Successive substitutions in a nanobody against an EfeO-type cupredoxin-like domain

The target is the EfeO-type cupredoxin-like domain-containing protein from Sphingomonadales.

Target sequence: MKFDSVPANLKVGDTIRWVNRDAVPHTATARDRSFDITIPGNSIREMKILKKGQHEFFCRFHPAMKGVLSAAP

Starting nanobody, numbered sequentially along the chain shown: QVQLVESGGGLVQAGDSLRLSCAASGRTSSNYDMAWFRQAPGKEREFVAAITGNGGSTYYADSVRGRFTISKDNAKNTVNLRMNSLKSEDTAIYYCAAVRAIFKGKSDEADVYNYWGQGTQVTVSS

Modelled complex:
Amino acid sequence: MKFDSVPANLKVGDTIRWVNRDAVPHTATARDRSFDITIPGNSIREMKILKKGQHEFFCRFHPAMKGVLSAAP
Amino acid sequence: QVQLVESGGGLVQAGDSLRLSCAASGRTSSNYDMAWFRQAPGKEREFVAAITGNGGSTYYADSVRGRFTISKDNAKNTVNLRMNSLKSEDTAIYYCAAVRAIFKGKSDEADVYNYWGQGTQVTVSS
């Protein structure tokens, strides 16, 4: 179980969509605590990128489900 | 913001091939997952095909699988739809769509996409 690929070339100020097509909920939780979003089953949540740099994130319900979000200033 | 412009539509005969292109401007195509949808008169907009931002995964509606191919052209910042063995039922306005997203699962629903082109008409006569 894993997130699909993260978009390339993100910038601070971009909006991304977290799209969950599983029936179970997931979270996108940054290890640096810069974001923590719950995405219910079969739902979409928008998030504006507020901080530059690399942000490792994971699902709190499935900790091996993780990725890295990288944003330019 | 990304702007999307479709091209390549036209009038063709059943059995012909066409190639649609969707040019992305403002941001690189690797920033977006991209898709083609189509809408025939009197019908709801339906999913045709999708390709991930990195080009690594593609998905097709059952009605076009084996006949249509979606691809990215990194040098031109375009997403293309090669349509072979066209049928009269393929007649529709074809729309290019994009989203900046992280998925769990496939995205074959129009509400996922928030950037849309104006569409290009494909007409297949018998």

The structures and the outcomes below are both computed by structure prediction; none is a laboratory measurement.

Trial 1 tests G53S in CDR2 of the binder. Gly53 has no side chain beyond hydrogen and makes no steady contact with the target. When Ser is put into the binder here, predicted affinity for the target rises, and G53S is carried forward into the template. Ser53 hydrogen-bonds to target Ser5. The likely reason is that a small hydroxyl gives this position a polar partner that Gly cannot offer.

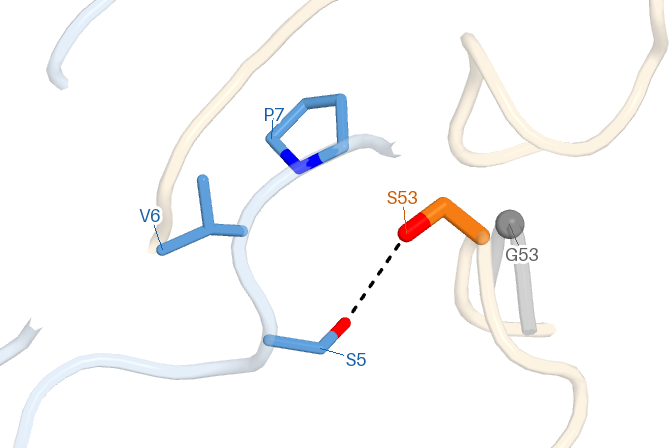
Close-up of G53S, with the old side chain in gray, the new one in orange and target residues Ser5, Val6 and Pro7 in blue. The close-ups each come from a single predicted structure, whose polar contacts are dashed; the discussion ignores those that don't recur across predictions.

Trial 2 combines S30N in CDR1 with D111V in CDR3. In the template, Ser30 hydrogen-bonds to target Asn9 and pairs backbone to backbone with Ala8, while the backbone of Asp111 hydrogen-bonds to Arg17. The interface of S30N + D111V is likely much worse than that of the template, which stays as it was. The model does not place the variant reliably, so its contacts cannot be read. Loss of a negative charge near Arg17 may contribute, but the two substitutions are not separated.

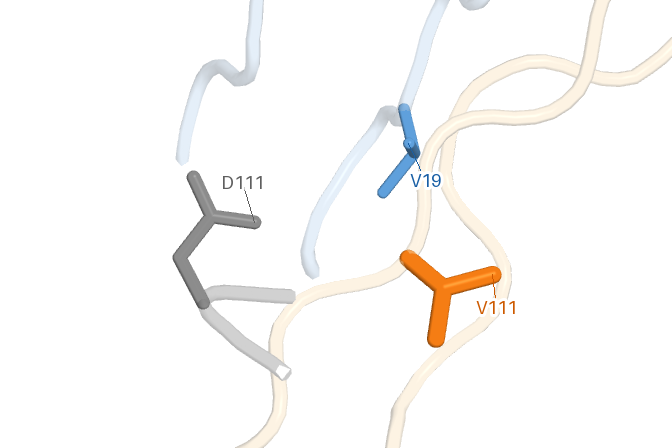
Close-up of D111V, with the variant laid onto the earlier design's pose and target residue Val19 drawn.

Trial 3 combines R27K and S30L, both in CDR1. Arg27 forms a salt bridge with target Asp14 and a side-chain hydrogen bond to the backbone of Asn9, although it also sits near the like-charged Lys11. Ser30 makes the Ala8 and Asn9 contacts already described. Against the template, R27K + S30L is predicted to leave a far poorer binder, and the template is kept. Neither new side chain holds a steady contact, and Asn31 and Arg100 of the binder also lose contacts. Leu cannot replace the hydrogen bonding of a Ser side chain, which may be part of the cause; the share due to Lys27 is unknown.

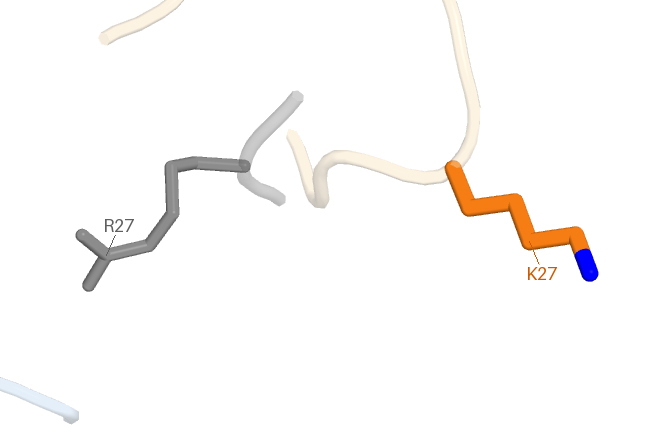
Close-up of R27K, with the old binder laid onto the new pose and no target residue close enough to be drawn.

Trial 4 tests R100F in CDR3. Arg100 lies against Pro7, Leu10, Asp14 and Ile16 of the target, its side chain hydrogen-bonds to the backbone of Thr15, and its own backbone pairs with that of Arg17. The R100F substitution is predicted to compromise affinity severely, and it is not carried forward. Phe100 keeps the backbone pairing and the contacts with Leu10 and Ile16, but not those with Pro7, Asp14 or Thr15. Contacts from Ser30 and Asn31 disappear as well. Phe offers hydrophobic surface but neither charge nor hydrogen bonding, a plausible reason for the loss.

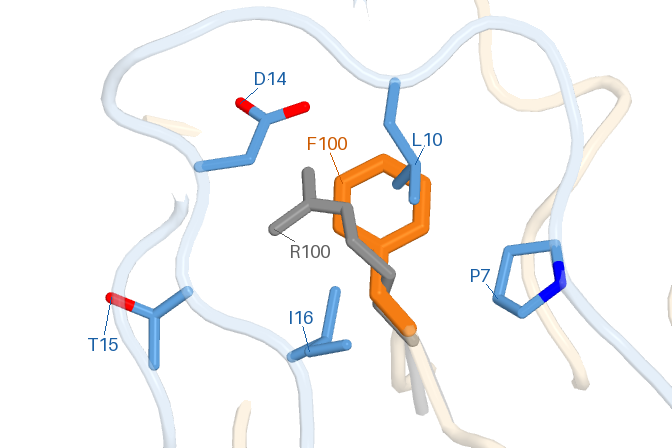
Close-up of R100F, with target residues Pro7, Leu10, Asp14, Thr15 and Ile16 drawn.

Trial 5 combines Y113R and N114Q, neighbors near the end of CDR3. Tyr113 only grazes target Arg17, whereas Asn114 rests against it. Y113R + N114Q: probably a much worse binder, so the template stands. The binder is now modelled in a different pose, with Arg113 free of steady contact and Gln114 brushing Arg60 and Pro63. Adding a positive charge close to Arg17 may disfavor the original arrangement, though the pair does not show which substitution matters more.

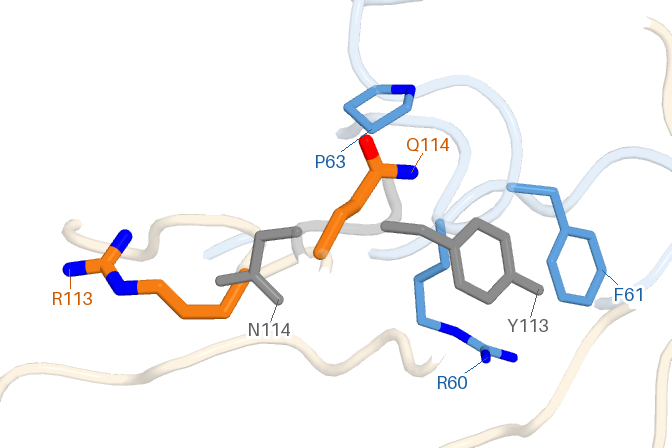
Close-up of Y113R + N114Q, with the old binder laid onto the new pose and target residues Arg60, Phe61 and Pro63 drawn.

Trial 6 combines T52S in CDR2 with V112D in CDR3. Thr52 lightly touches target Asp4 and Ser5. Val112 lies against Val19, and its backbone hydrogen-bonds to Arg17. When T52S + V112D goes into the binder, predicted affinity for the target rises, and both substitutions enter the template. Ser52 still makes only slight contact with Ser5. Asp112 keeps the backbone hydrogen bond and adds a salt bridge with Arg21, while binder Glu109 gives up its own salt bridge with that residue. Opposite charge at position 112 is the likelier source of the gain, but the pair leaves this unproven.

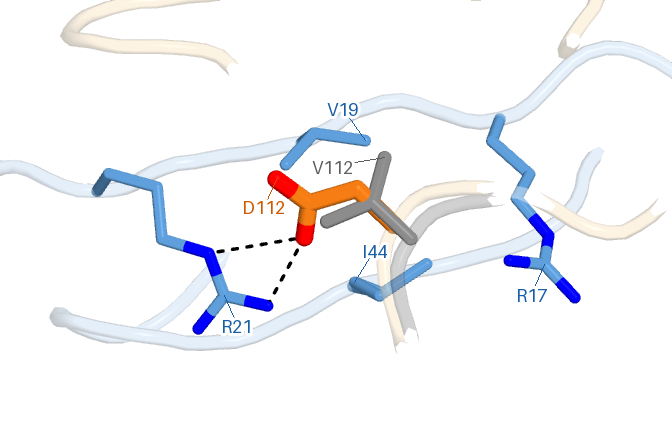
Close-up of V112D, with target residues Arg17, Val19, Arg21 and Ile44 drawn.

Trial 7 returns to the same CDR3 position with D112Q. Asp112 supplies the salt bridge with target Arg21 and the backbone hydrogen bond to Arg17. The interface of D112Q is likely much worse than that of the template, and Asp112 is retained. No dependable placement of Gln112 emerges. Gln is polar but uncharged, so it cannot form the salt bridge with Arg21, which may explain part of the drop.

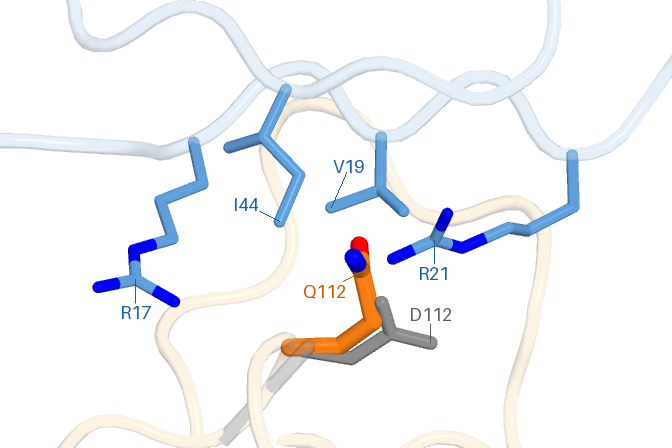
Close-up of D112Q, with the variant laid onto the earlier design's pose and target residues Arg17, Val19, Arg21 and Ile44 drawn.

Trial 8 tests V99W at the start of the CDR3 contact stretch, where Val99 rests against target Arg17. Against the template, V99W is predicted to leave a far poorer binder, and it is dropped. The modelled position of Trp99 is not reliable enough to interpret. A much larger side chain may not fit where Val does.

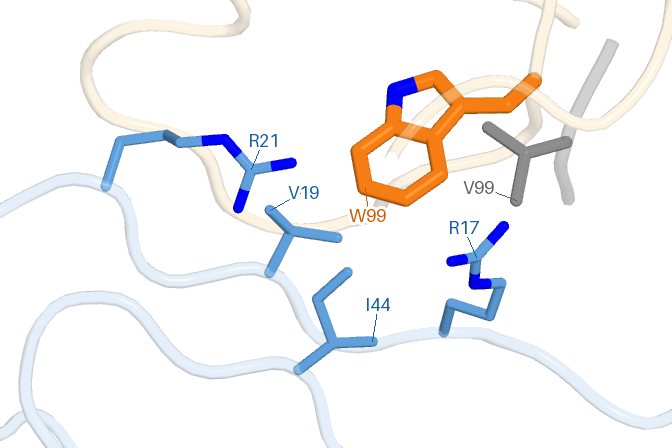
Close-up of V99W, with target residues Arg17, Val19, Arg21 and Ile44 drawn.

Trial 9 tests N31F in CDR1. The side chain of Asn31 hydrogen-bonds to the backbone of target Ala8 and Asn9. The N31F substitution is predicted to compromise affinity, and the template remains in place. Phe31 lies against the same two residues, and Phe103 and Lys104 of the binder gain contacts with Asp4 and Lys2. However, hydrogen bonds from Arg27 and Ser30 are lost along with those of Asn31. Aromatic contact apparently does not compensate for the lost polar ones.

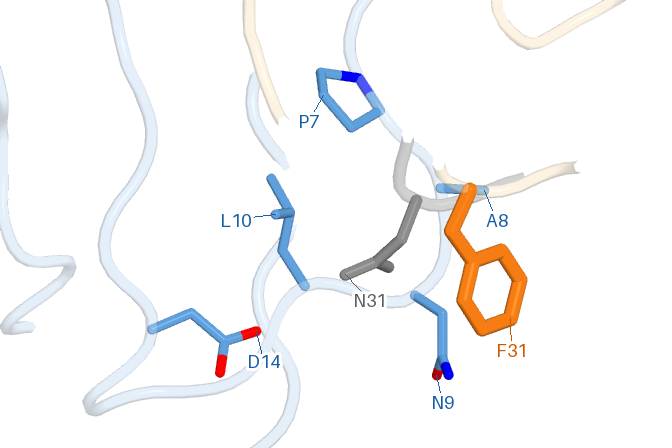
Close-up of N31F, with target residues Pro7, Ala8, Asn9, Leu10 and Asp14 drawn.

Trial 10 tests I102D in the middle of CDR3. Ile102 sits among Phe3, Val6, Pro7 and Trp18 of the target, and its backbone pairs with Arg17 and Val19. I102D: probably a much worse binder, so Ile102 stays. The model gives no trustworthy position for Asp102. A charged side chain is poorly suited to such hydrophobic surroundings, which likely accounts for the result.

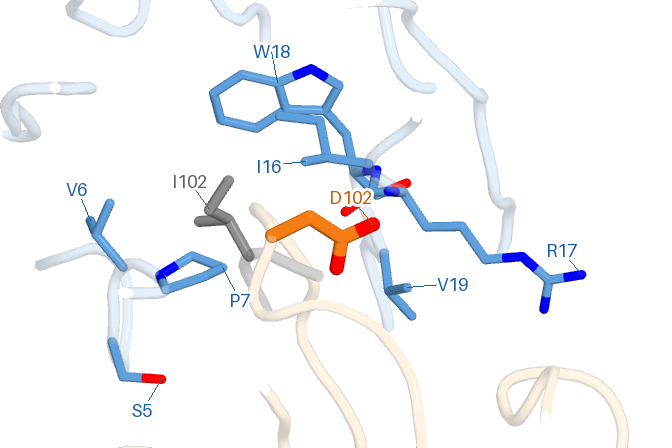
Close-up of I102D, with the variant laid onto the earlier design's pose and target residues Ser5, Val6, Pro7, Ile16, Arg17, Trp18 and Val19 drawn.

Trial 11 combines I102T with D111W, both in CDR3. Ile102 has the hydrophobic contacts just described, and the backbone of Asp111 hydrogen-bonds to target Arg17. When I102T + D111W goes into the binder, predicted affinity for the target falls sharply, and neither substitution is kept. Both new residues lack a reliable modelled placement. Thr is smaller and more polar than Ile, and Trp removes a negative charge near Arg17; either could contribute.

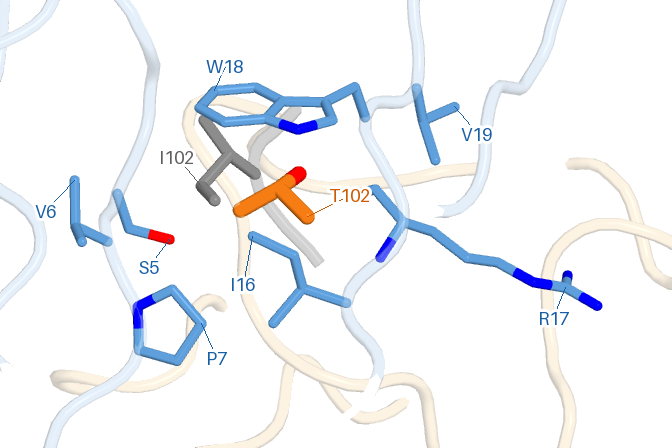
Close-up of I102T, with the variant laid onto the earlier design's pose and target residues Ser5, Val6, Pro7, Ile16, Arg17, Trp18 and Val19 drawn.

Trial 12 combines T28I and S30L in CDR1. Thr28 lies against target Asn9, while Ser30 hydrogen-bonds to Asn9 and pairs through its backbone with Ala8. The interface of T28I + S30L is likely worse than that of the template, which is unchanged. Ile28 has no steady contact, and Leu30 only skims Ala8 and Asn9. Replacing two hydroxyl side chains with hydrocarbon ones probably suits polar Asn9 poorly, though the effects are not separated.

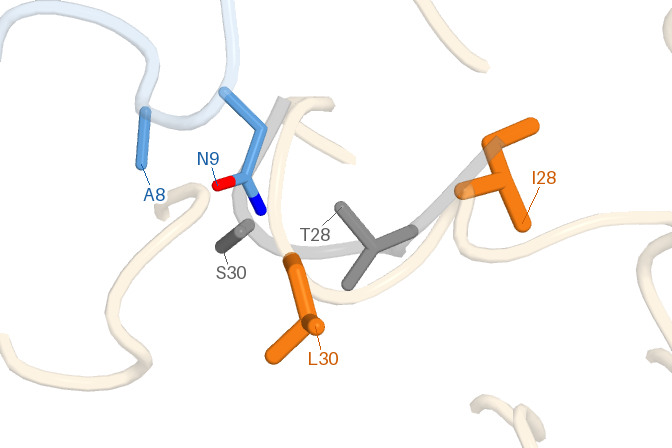
Close-up of T28I + S30L, with target residues Ala8 and Asn9 drawn.

Trial 13 tests K104S in CDR3. Lys104 forms a salt bridge with target Asp22, lies against Met1, Asp22, His26 and Met65, and pairs through its backbone with Val19 and Arg21. Against the template, K104S is predicted to leave a better binder, and it is carried forward. Ser104 keeps both backbone pairings and hydrogen-bonds to Asn20. Binder Ile102 gains contact with Phe57 and Asp112 with Val19, while Arg100 loses a salt bridge with Asp14. With two salt bridges gone, the contacts do not fully explain the gain.

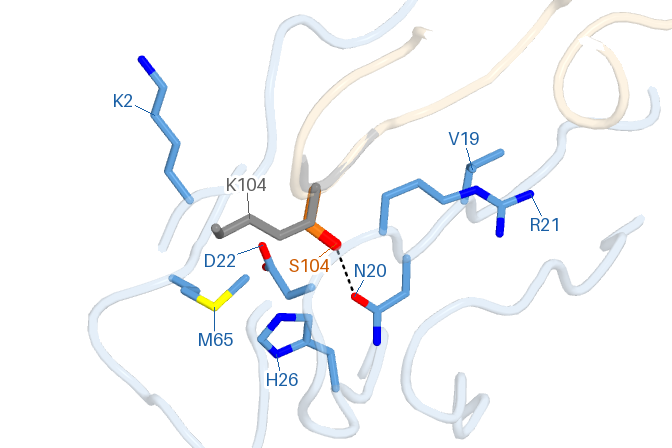
Close-up of K104S, with target residues Lys2, Val19, Asn20, Arg21, Asp22, His26 and Met65 drawn.

Trial 14 tests A101F in CDR3, where the small Ala101 rests against target Arg17. The A101F substitution is predicted to compromise affinity severely, and Ala101 is retained. Phe101 makes only glancing contact with Ser5, Pro7, Arg17 and Val19. Glu109 regains a salt bridge with Arg21, but Ser53 loses its backbone hydrogen bond to Ser5 and Ile102 its contact with Pro7. The added bulk probably disturbs neighboring contacts.

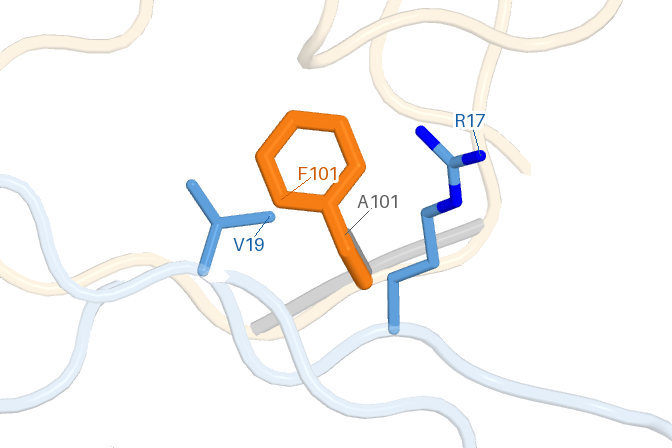
Close-up of A101F, with target residues Arg17 and Val19 drawn.

Trial 15 places another aromatic residue at the same position, A101Y, again replacing the Ala contact with target Arg17. A101Y: probably a much worse binder, so the template is kept. Tyr101 does lie against Arg17 and Val19, and Phe103 gains contact with Asn20. Yet Ser53 and Ser57 lose hydrogen bonds to Ser5 and Asp4, and Ile102 loses its backbone pairing with Arg17. Size again seems the likely problem, since a hydroxyl group does not rescue the aromatic ring.

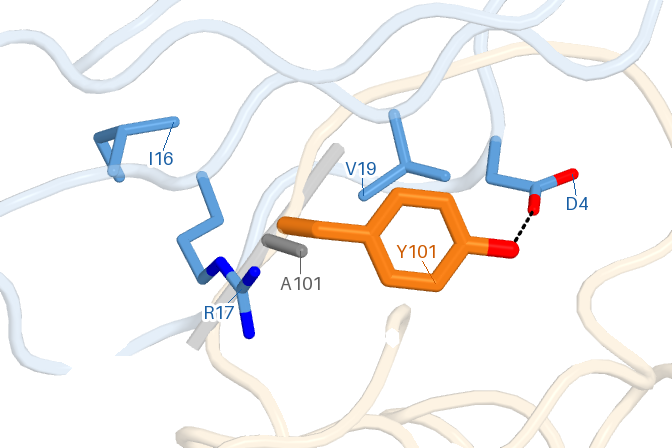
Close-up of A101Y, with target residues Asp4, Ile16, Arg17 and Val19 drawn.

Trial 16 tests F103Y in CDR3. Phe103 lies against target Val19 and pairs through its backbone with Asp4. When Tyr is put into the binder here, predicted affinity for the target holds about level, and the template keeps Phe103. Tyr103 preserves both contacts, and Ile102 gains one with Ile16. The two aromatic side chains are similar in size, which fits the small effect.

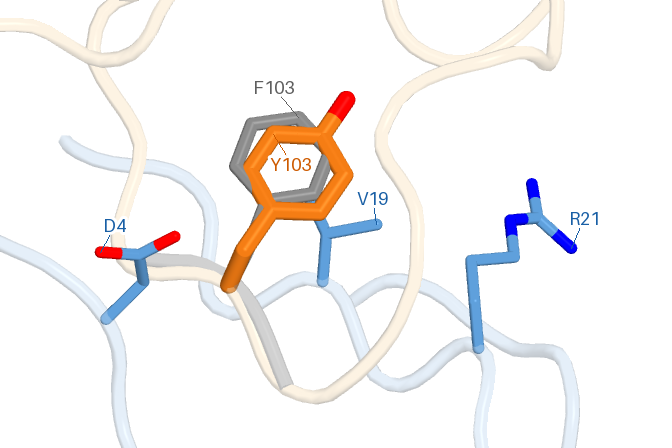
Close-up of F103Y, with target residues Asp4, Val19 and Arg21 drawn.

Trial 17 combines S53W in CDR2 with R100N in CDR3. Ser53 hydrogen-bonds to target Ser5, partly through its backbone. Arg100 spans Pro7, Leu10, Asp14 and Ile16 and hydrogen-bonds to the backbone of Thr15. The interface of S53W + R100N is likely worse than that of the template, which remains unchanged. Trp53 gains contacts with Ser5, Val6 and Ala8, but Asn100 keeps only Pro7 and the backbone pairing with Arg17. Hydrogen bonds from Thr28 and Ser30 also vanish. The shorter, uncharged Asn probably cannot cover the reach of Arg, though Trp53 may also play a part.

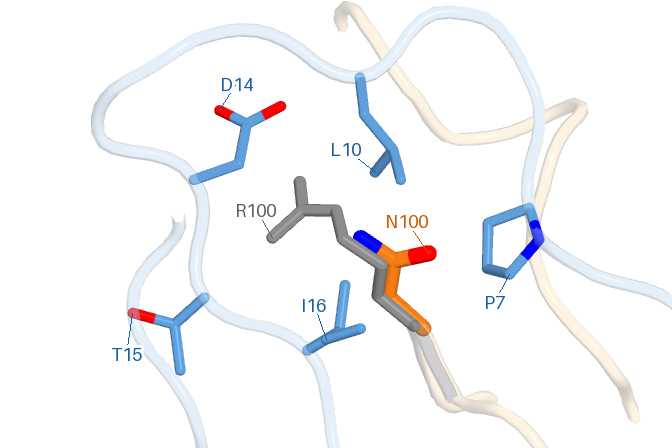
Close-up of R100N, with target residues Pro7, Leu10, Asp14, Thr15 and Ile16 drawn.

The best design overall is the template established in trial 13, which carries G53S, T52S, V112D and K104S. It is predicted to bind far better than the starting nanobody.

Best design: QVQLVESGGGLVQAGDSLRLSCAASGRTSSNYDMAWFRQAPGKEREFVAAISSNGGSTYYADSVRGRFTISKDNAKNTVNLRMNSLKSEDTAIYYCAAVRAIFSGKSDEADDYNYWGQGTQVTVSS

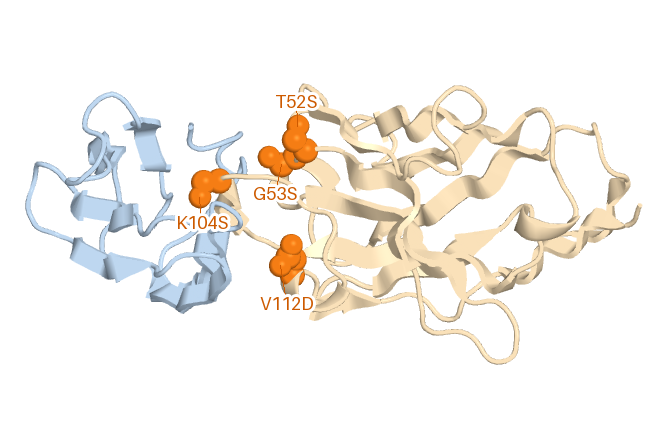
The whole final complex, with the target in pale blue, the binder in pale orange and the side chains that differ from the start as orange spheres.

The predictions favor a binder whose CDR3 runs along target residues 15 to 21 through backbone pairing, with side chains matched to each neighbor. Position 102 calls for a hydrophobic residue such as Ile among Phe3, Val6, Pro7, Trp18 and Phe57; Asp fares badly there, and Thr does so alongside a second substitution. Position 100 favors the long, charged Arg, since Phe does poorly alone and Asn does poorly in combination. Position 101 favors small Ala over Phe or Tyr, and position 99 favors Val over Trp. Position 103 accepts either Phe or Tyr.

Near target Arg17 and Arg21, acidic residues appear useful. Asp at 112 is clearly preferred to Gln, while its advantage over Val rests on a paired trial. Keeping Asp111 and avoiding added positive charge at 113 are reasonable but less certain, because those substitutions were also tested in pairs. At 104, Ser is favored over Lys despite the lost salt bridge.

Around target residues 5 to 9, small polar side chains suit the binder's CDR1 and CDR2. Asn31 is favored over Phe, and Ser53 over Gly. Retaining Arg27, Thr28 and Ser30 is also favored, although no trial isolates any of the three. The main things to avoid are bulk at 99 and 101, charge at 102, and hydrophobic replacements for the hydrogen-bonding residues of CDR1.